# Reshaping a minibinder against Vibrio PRTRC system protein B

The target is PRTRC system protein B from Vibrio, possibly a single domain of it: MFNFEPVENVANNITYRKEAFVLEHFGKESFLTAYDVNDDNTIANARVISRAEFIESLCSNSVNEIIDPRILVNSAMLKVWTYTPRPNQPLFFNYAKRKFASPIKWCTFVFKYQKGSLSVGVIRAAKTRPTLETKVYYAPLPNIYSSGNICLGSCTLPTNGSIDEISEAYLNSTKTHFNYKNLFRDPTLGCYSNYYAWLERKRTEPIKVSELSVMGTLGTFIQR

The starting design is a 64-residue minibinder: MKSIREKAEEALEELIRMVRDNELPPGAPARKIVKLKDGDRFELIVRRASKNRLLIDVIFIDED

Co-folded model of the target and the binder:
């Protein structure tokens, strides 16, 4: 068996695991085994783990972390969450030198962050947690492709941002143009003058999902 | 732009390659710090235990 030399913790902000990790090579193949380390420094309870599982445990090992209830999916490669902007969050829209910069009566968004890409949709606000069957509607915002993916032109997303920081980075960006014109069930709202009039109404009127085109389900939004 | 998970995966793969390919002095470990959020971080330490076995140590370091 392997002999491990434990390192005494000399600082109170440092934690060592009571596990040993061994990577073994057999030709082109390798596998990672985790062992429990006993108080006498012997090892026991071998269990094969994937490198992905090992990395996930390290990246989520912030011990005693309460999961934000808005997070629907939180995996190594994919994060999905709901977000309702604060009432004072402005919408910034600038087209042909006409500016709109005002809070509106926001709906509840669903965001998907994957490999540096951000996608957005709208869900109906509900007291119960969304399911894979929950309908997802197009967000009534410029700079969105037909897939729900956001055109990130002038928008810089934080590298290691929280769900709030990522959501706010998009919402604080100035939107400039429609990438996809069928966001609304009423196709005349794809016209910029009608969109400005719609935004003026939304200063006081809530955004209703009945105004928005259906994109799919939460299940398809996650997979897409 | 790479997620924390992607950076951690790349760090581990680089350390394994360095030790496996004998890019370091004999017996020397390869090590790298991966930053988490809010100043927390972990250090990966990879060293050769035998011809076909590498040991991986992890040290977690909380924000001061």
């Amino acid at each position: 068996m392997f002999n491990f030399e434990p390192v005494e913790n000399v600082a109170n902000n440092i934690t060592y695991r009571k596990e040993a990790f061994v990577l073994e090579h057999f030709g082109k193949e390798s596998f990672l085994t985790a062992y429990d380390v006993n108080d006498d420094n012997t090892i026991a309870n071998a269990r094969v783990i994937s490198r992905a599982e090992f990395i996930e445990s390290l990246c989520s090992n912030s011990v005693n972390e309460i999961i934000d209830p808005r997070i629907l999916v939180n995996s190594a490669m994919l994060k999905v969450w709901t977000y309702t902007p604060r009432p004072n969050q402005p919408l910034f829209f600038n087209y042909a030198k006409r500016k709109f910069a005002s809070p509106i009566k926001w709906c509840t968004f669903v965001f998907k962050y994957q490999k540096g890409s951000l996608s957005v949709g709208v869900i109906r606000a509900a007291k119960t947690r969304p399911t894979l069957e929950t309908k997802v509607y197009y967000a009534p915002l410029p700079n969105i492709y037909s897939s729900g993916n956001i055109c990130l032109g002038s928008c810089t997303l934080p590298t290691n941002g929280s769900i709030d920081e990522i959501s706010e980075a998009y919402l604080n960006s100035t939107k400039t143009h429609f990438n996809y014109k069928n966001l609304f069930r009423d196709p005349t709202l794809g016209c910029y003058s009608n969109y400005y009039a719609w935004l003026e109404r939304k200063r006081t009127e809530p955004i209703k999902v009945s105004e928005l085109s259906v994109m799919g389900t939460l299940g398809t939004f996650i997979q897409r | 732009m790479k997620s924390i998970r992607e950076k951690a995966e790349e760090a581990l793969e680089e350390l394994i390659r360095m030790v496996r390919d004998n890019e370091l002095p004999p017996g020397a470990p390869a090590r790298k710090i991966v930053k988490l959020k809010d100043g927390d971080r972990f250090e990966l330490i990879v060293r050769r235990a035998s011809k076909n076995r590498l040991l991986i140590d992890v040290i977690f370091i909380d924000e001061d």

The site combines an exposed strand edge with a neighboring helix. The binder's third strand forms backbone hydrogen bonds with target N13, T15, F21, L23 and H25. Its first helix and several strand side chains meet a hydrophobic surface made by target F54, I55 and L58. Salt bridges join binder R5, K37 and R53 to target E56, E65 and E24, respectively.

All structures here are predicted, and every verdict on binding is computed from them rather than measured. Each candidate is made from, and compared with, the best design so far, called the parent. Substitutions are always in the binder.

## F42Y and R53A

Binder F42, in the second strand, rests against target L58. Binder R53, in the third, touches target F2 and V22 and pairs with target E24. What these substitutions do, basically, is reduce predicted binding, so the parent stays.

The candidate has no reliable bound model. Alanine cannot keep the salt bridge, and tyrosine brings a hydroxyl toward a nonpolar surface, so either could be responsible.

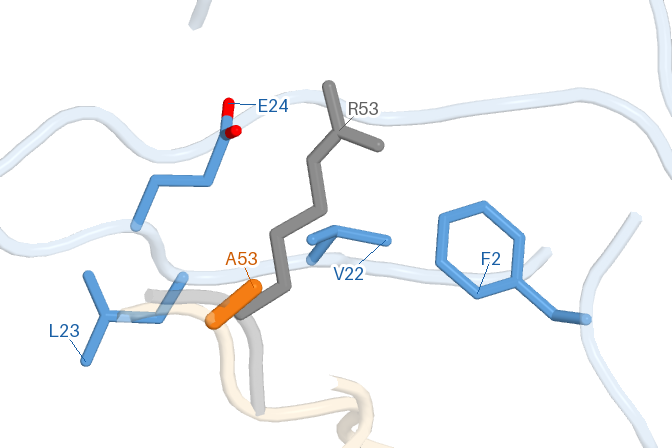
R53A beside target F2, V22, L23 and E24, with the old side chain gray, the new one orange and target residues blue. Only one of the repeated predictions is pictured each time, with dashes for its possible hydrogen bonds; some don't hold up in repeat predictions, and the text doesn't count them.

## E9R and L36R

Binder E9, in the first helix, lies against target I55, while binder L36, in the first strand, grazes target L58 and C59. The status of this pair is that predicted affinity is retained, and the parent is unchanged.

The new arginines only brush the target, binder R9 at target I55 and binder R36 at target L58. Binder I4 gains contact with target C59 and binder I59 with target I14, perhaps offsetting the looser fit.

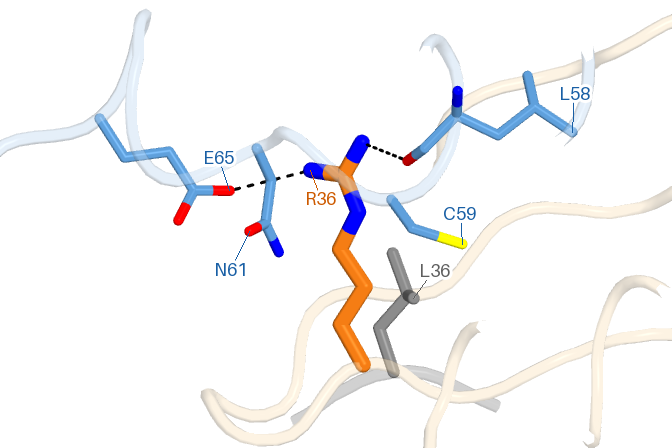
L36R near target L58, C59, N61 and E65.

## L15I

Binder L15 sits in the first helix and makes no consistent contact with the target. The L15I candidate is expected to bind less avidly than the parent and is dropped.

Its placement on the target is uncertain, and contacts do not explain the result. Isoleucine branches close to the backbone and suits helices less well, so it may disturb the binder's own fold.

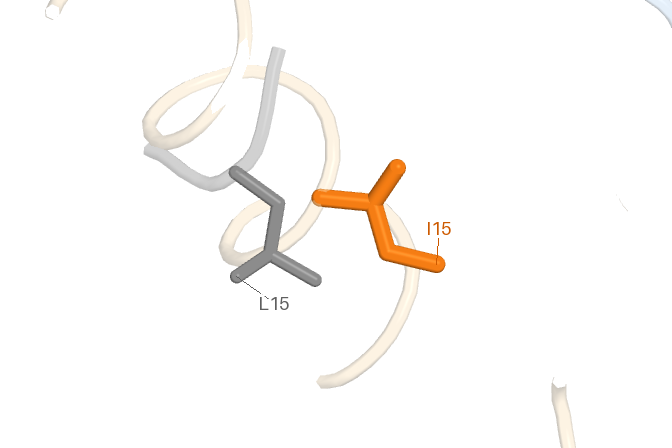
L15I, with no target residue near enough to draw.

## I4F and F60L

Binder I4, in the first helix, lightly touches target C59 and N160. Binder F60, in the third strand, pairs its backbone with target T15 and sits against target R17, L58 and N61. In summary, predicted binding moves downward, and neither substitution is kept.

No dependable complex emerges. Losing the flat ring at position 60 may loosen packing, or added bulk at position 4 may crowd the helix.

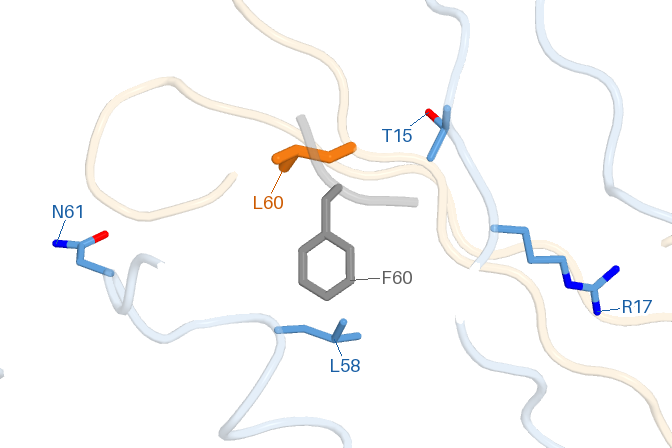
F60L among target T15, R17, L58 and N61.

## K37R, F42L, L44S and R53K

Binder K37 and R53 form salt bridges with target E65 and E24. In the second strand, binder F42 and L44 cover target L58 and F54. What the set does is weaken predicted binding, and it is discarded.

The bound arrangement is unresolved. Both positive charges survive, which makes reduced hydrophobic bulk at positions 42 and 44 a plausible cause, though no substitution is tested alone.

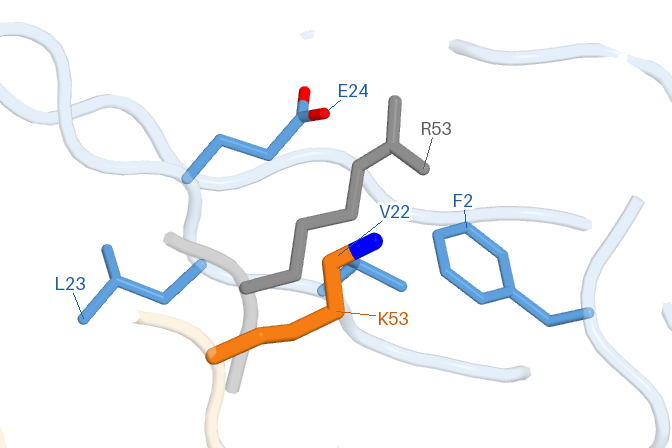
R53K, with the candidate overlaid on the parent's pose, beside target F2, V22, L23 and E24.

## I56T

Binder I56, in the third strand, hydrogen-bonds through its backbone to target F21 and leans on target F54. The status of I56T is a predicted affinity far below that of the parent, which stays.

The candidate cannot be placed with confidence. Threonine keeps isoleucine's branching but is smaller and polar, suggesting that this position needs a substantial hydrophobic side chain.

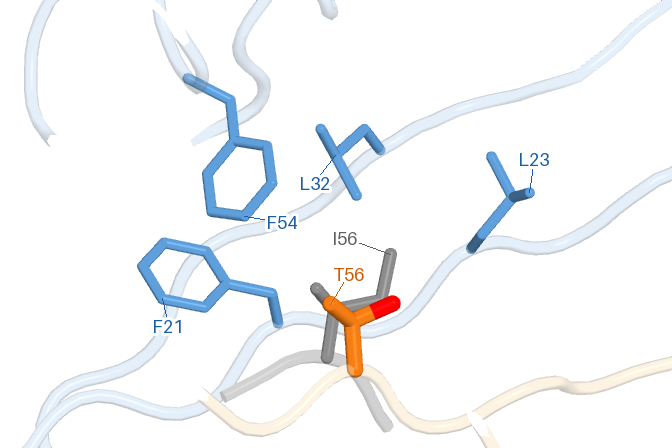
I56T facing target F21, L23, L32 and F54.

## I59N and F60A

In the third strand, binder I59 skims target I14, T15 and Y16, while the ring of binder F60 meets target R17, L58 and N61. This candidate is predicted to bind less avidly than the parent and is set aside.

There is no trustworthy complex to inspect. Alanine removes the ring and asparagine is a poor strand former, so either could weaken this stretch.

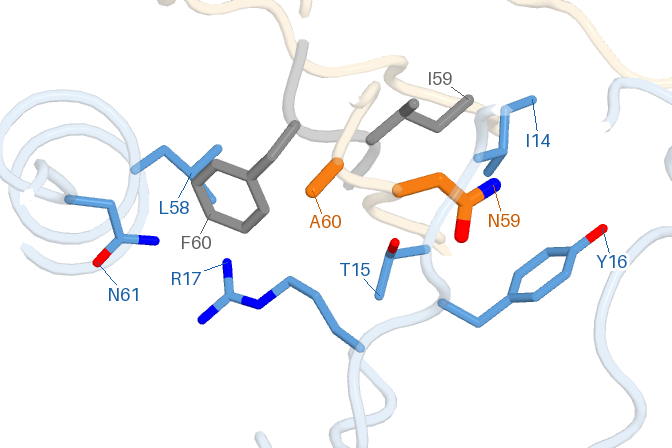
F60A and I59N alongside target I14, T15, Y16, R17, L58 and N61.

## D64H

Binder D64, the last residue of the chain, hydrogen-bonds to target N13. In short, predicted binding moves sharply upward with D64H, and this candidate becomes the parent.

Binder H64 pairs its backbone with target N12 and lies against target I14. Binder F60 gains backbone pairing and packing with target Y16, and binder R31 forms a salt bridge with target E5. Meanwhile, binder L12 and L44 lose contact with target I55 and F54, respectively. Histidine probably suits the nonpolar target I14 better than aspartate does, helping the strand pairing extend to the end of the chain.

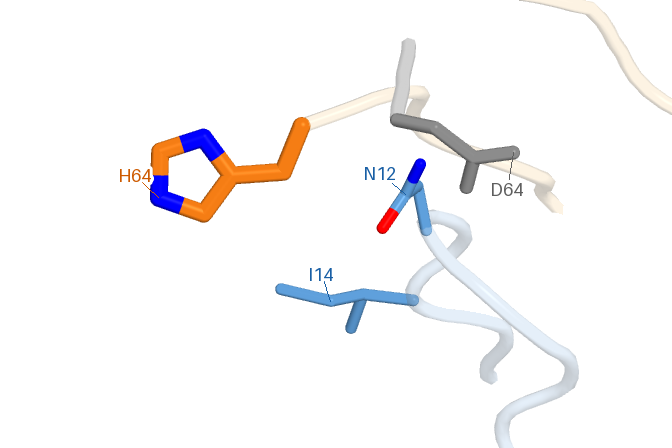
D64H beside target N12 and I14, with the old binder overlaid on the new pose.

## M1H and L36K

Binder M1, at the start of the chain, has no lasting target contact, and binder L36 just reaches target L58 and C59. What these substitutions do is boost predicted binding, and both are carried forward.

Binder H1 still has no stable partner, and binder K36 only brushes target L58, C59 and S60. The gains lie in the first helix, where binder L12 meets target R51 and I55 and binder V19 meets target L23. The helix may be better seated, but the contacts do not show which substitution causes this.

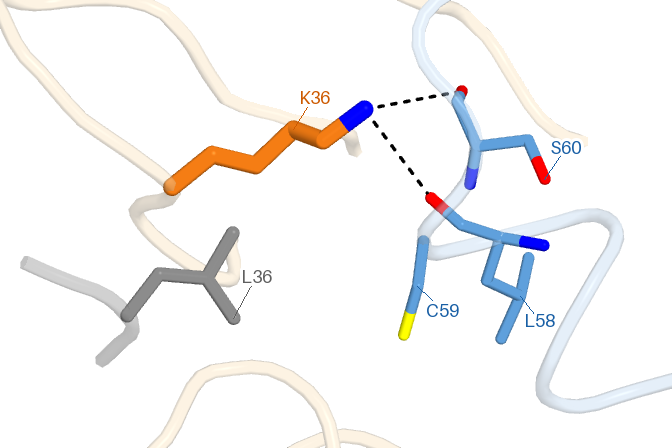
L36K near target L58, C59 and S60.

## I61W

Binder I61, in the third strand, rests on target N13 and T15. As for the status of I61W, predicted affinity holds at about the parent's level, and the substitution is not adopted.

Tryptophan touches target V7 and N13. Binder R5 gains contact with target A76 and binder I33 with target V7, but binder D57 loses its salt bridge with target R17 and binder F60 leaves target K18. Gains and losses appear to cancel.

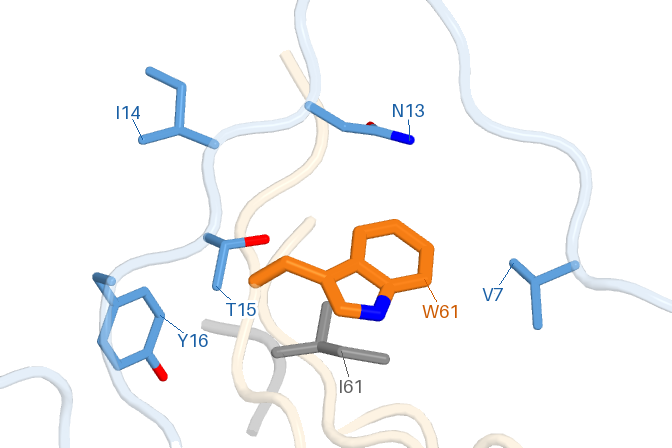
I61W beside target V7, N13, I14, T15 and Y16.

## A30R, K36R, I56A and I61L

In the first strand, binder A30 has no regular target partner and binder K36 grazes target L58, C59 and S60. Binder I56 now packs against target F21, and binder I61 against target N13 and T15. The candidate is expected to bind far less avidly than the parent and is dropped.

The binder shifts. Its R30 reaches target F4, E5 and P6, its L61 meets target Y16, and its R36 loses touch. Binder A56 keeps the backbone bond to target F21 but not the packing, and binder I16, V19 and L54 all come away from target L23. New contacts elsewhere apparently cannot replace this hydrophobic cluster. Given I56T, I56A is a reasonable suspect.

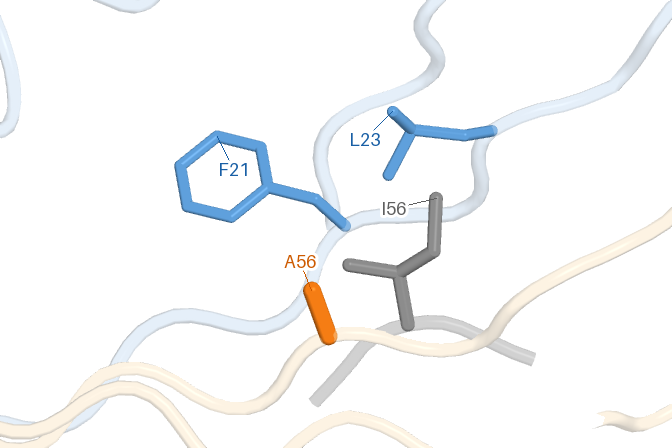
I56A facing target F21 and L23.

## I4L, N52D, I59S and F60H

Binder I4 contacts target C59, and binder N52, in a loop, pairs with the backbone of target H25 and touches target F26. Binder I59 rests on target R17, and binder F60 on target Y16, K18 and L58. Overall, the direction of predicted binding is upward, and all four substitutions enter the parent.

Binder L4 and D52 keep the earlier contacts, while binder S59 only skims target T15 and R17. Binder H60 pairs its backbone with target Y16 and R17, packs against both and target L58, and hydrogen-bonds to target R17 and E19. A ring that also offers polar bonds may suit this partly charged patch, although F60H is not isolated.

Elsewhere, binder E13 reaches target R51, and binder K36 bonds to target Y16 while approaching the like charge of target R17. Binder D57 loses its salt bridge to that arginine.

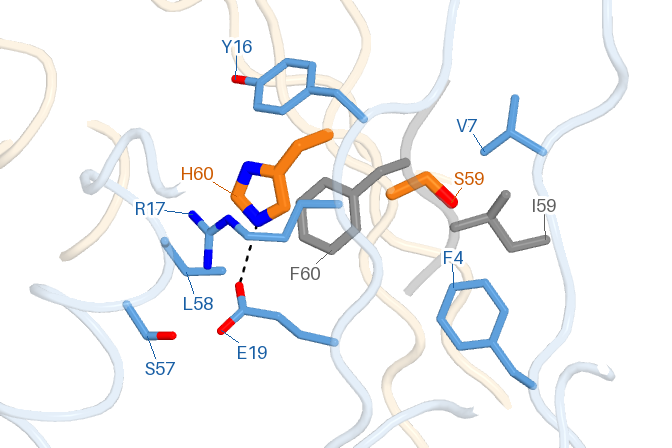
F60H and I59S among target F4, V7, Y16, R17, E19, S57 and L58.

## D38E and D52H

Both positions lie in loops. Binder D38 has no persistent target contact, while binder D52 meets target H25 and F26. What this pair does, basically, is leave predicted binding as it was, so the parent stays.

Binder E38 grazes target N160, and binder H52 adds a hydrogen bond to the backbone of target H25. Binder M18 gains target F2 as binder E13 loses its packing on target R51. Asparagine, aspartate and histidine all keep the backbone pairing at position 52, suggesting that its side chain matters little.

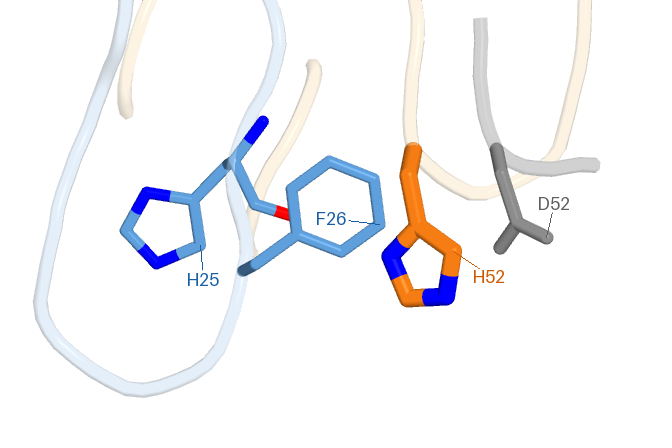
D52H beside target H25 and F26.

## R5K, R41Q, R47L and I56V

Binder R5, in the first helix, lies on target I55 and pairs with target E56. In the second strand, binder R41 brushes target N13 and binder R47 has no steady partner. Binder I56 holds target F21. The status of this set is greatly diminished predicted affinity, and none of it is kept.

No convincing bound structure results. Trimming position 56 again accompanies a large drop, though altering the arginines could also contribute.

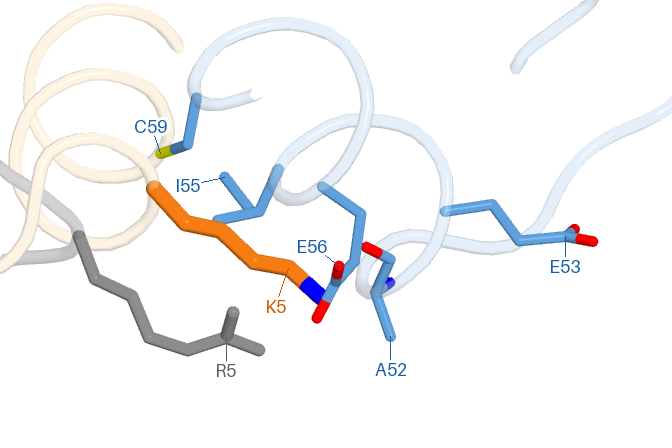
R5K, with the candidate overlaid on the parent's pose, near target A52, E53, I55, E56 and C59.

## V58H and D62L

In the third strand, binder V58 pairs its backbone with target E19 and nestles against target F21 and L58. Binder D62 pairs with target I14 and touches target Y16. This candidate is predicted to bind much less avidly than the parent, which is retained.

Binder L62 keeps the old contacts, and binder H58 even adds packing and a hydrogen bond with target E19. However, binder K36 and D40 lose their hydrogen bonds to target Y16, and binder E13 leaves target R51. Those losses, or the cost of burying a larger polar ring among hydrophobic residues, may outweigh the additions.

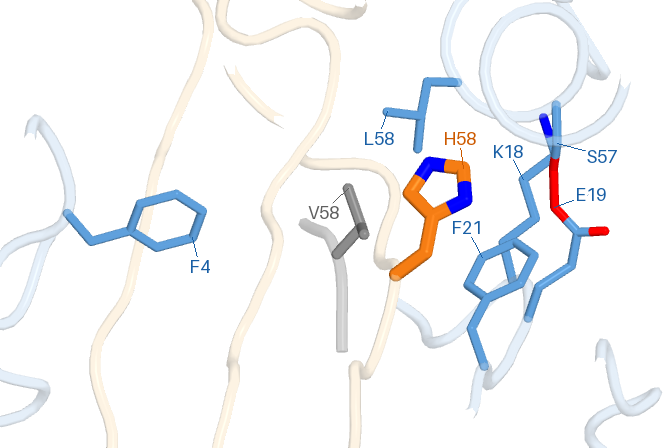
V58H among target F4, K18, E19, F21, S57 and L58.

## The final design and what the target wants

The best design carries M1H, I4L, L36K, N52D, I59S, F60H and D64H, and is predicted to bind far better than the start, with a confidently modelled interface.

Its sequence is: HKSLREKAEEALEELIRMVRDNELPPGAPARKIVKKKDGDRFELIVRRASKDRLLIDVSHIDEH

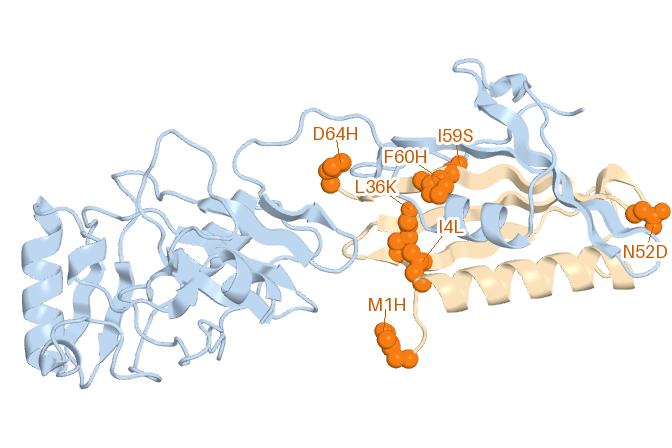
The final complex, with the target pale blue, the binder pale orange and side chains that differ from the start as orange spheres.

The predictions favor a binder whose residues 52 to 64 pair along the target backbone from H25 to N12. The middle of that strand should be hydrophobic, with binder L54, I56 and V58 covering target L23, F21 and L58, supported by binder F42. The first helix adds nonpolar contacts through binder L4, A8, L12, I16 and V19. Around this core, binder R5, E13 and R53 complement the charges of target E56, R51 and E24.

Histidine at binder position 64 is the best-supported gain, since it is tested alone. At position 60, the predictions appear to favor a ring, possibly one that can hydrogen-bond, while positions 52 and 61 tolerate variety.

Above all, the predictions argue against a smaller or polar residue at binder position 56. They also disfavor isoleucine at position 15, away from the interface. Less certainly, because those substitutions come in groups, they advise against a bulky polar residue at position 58, replacing binder F42 or R53, and removing the ring at position 60.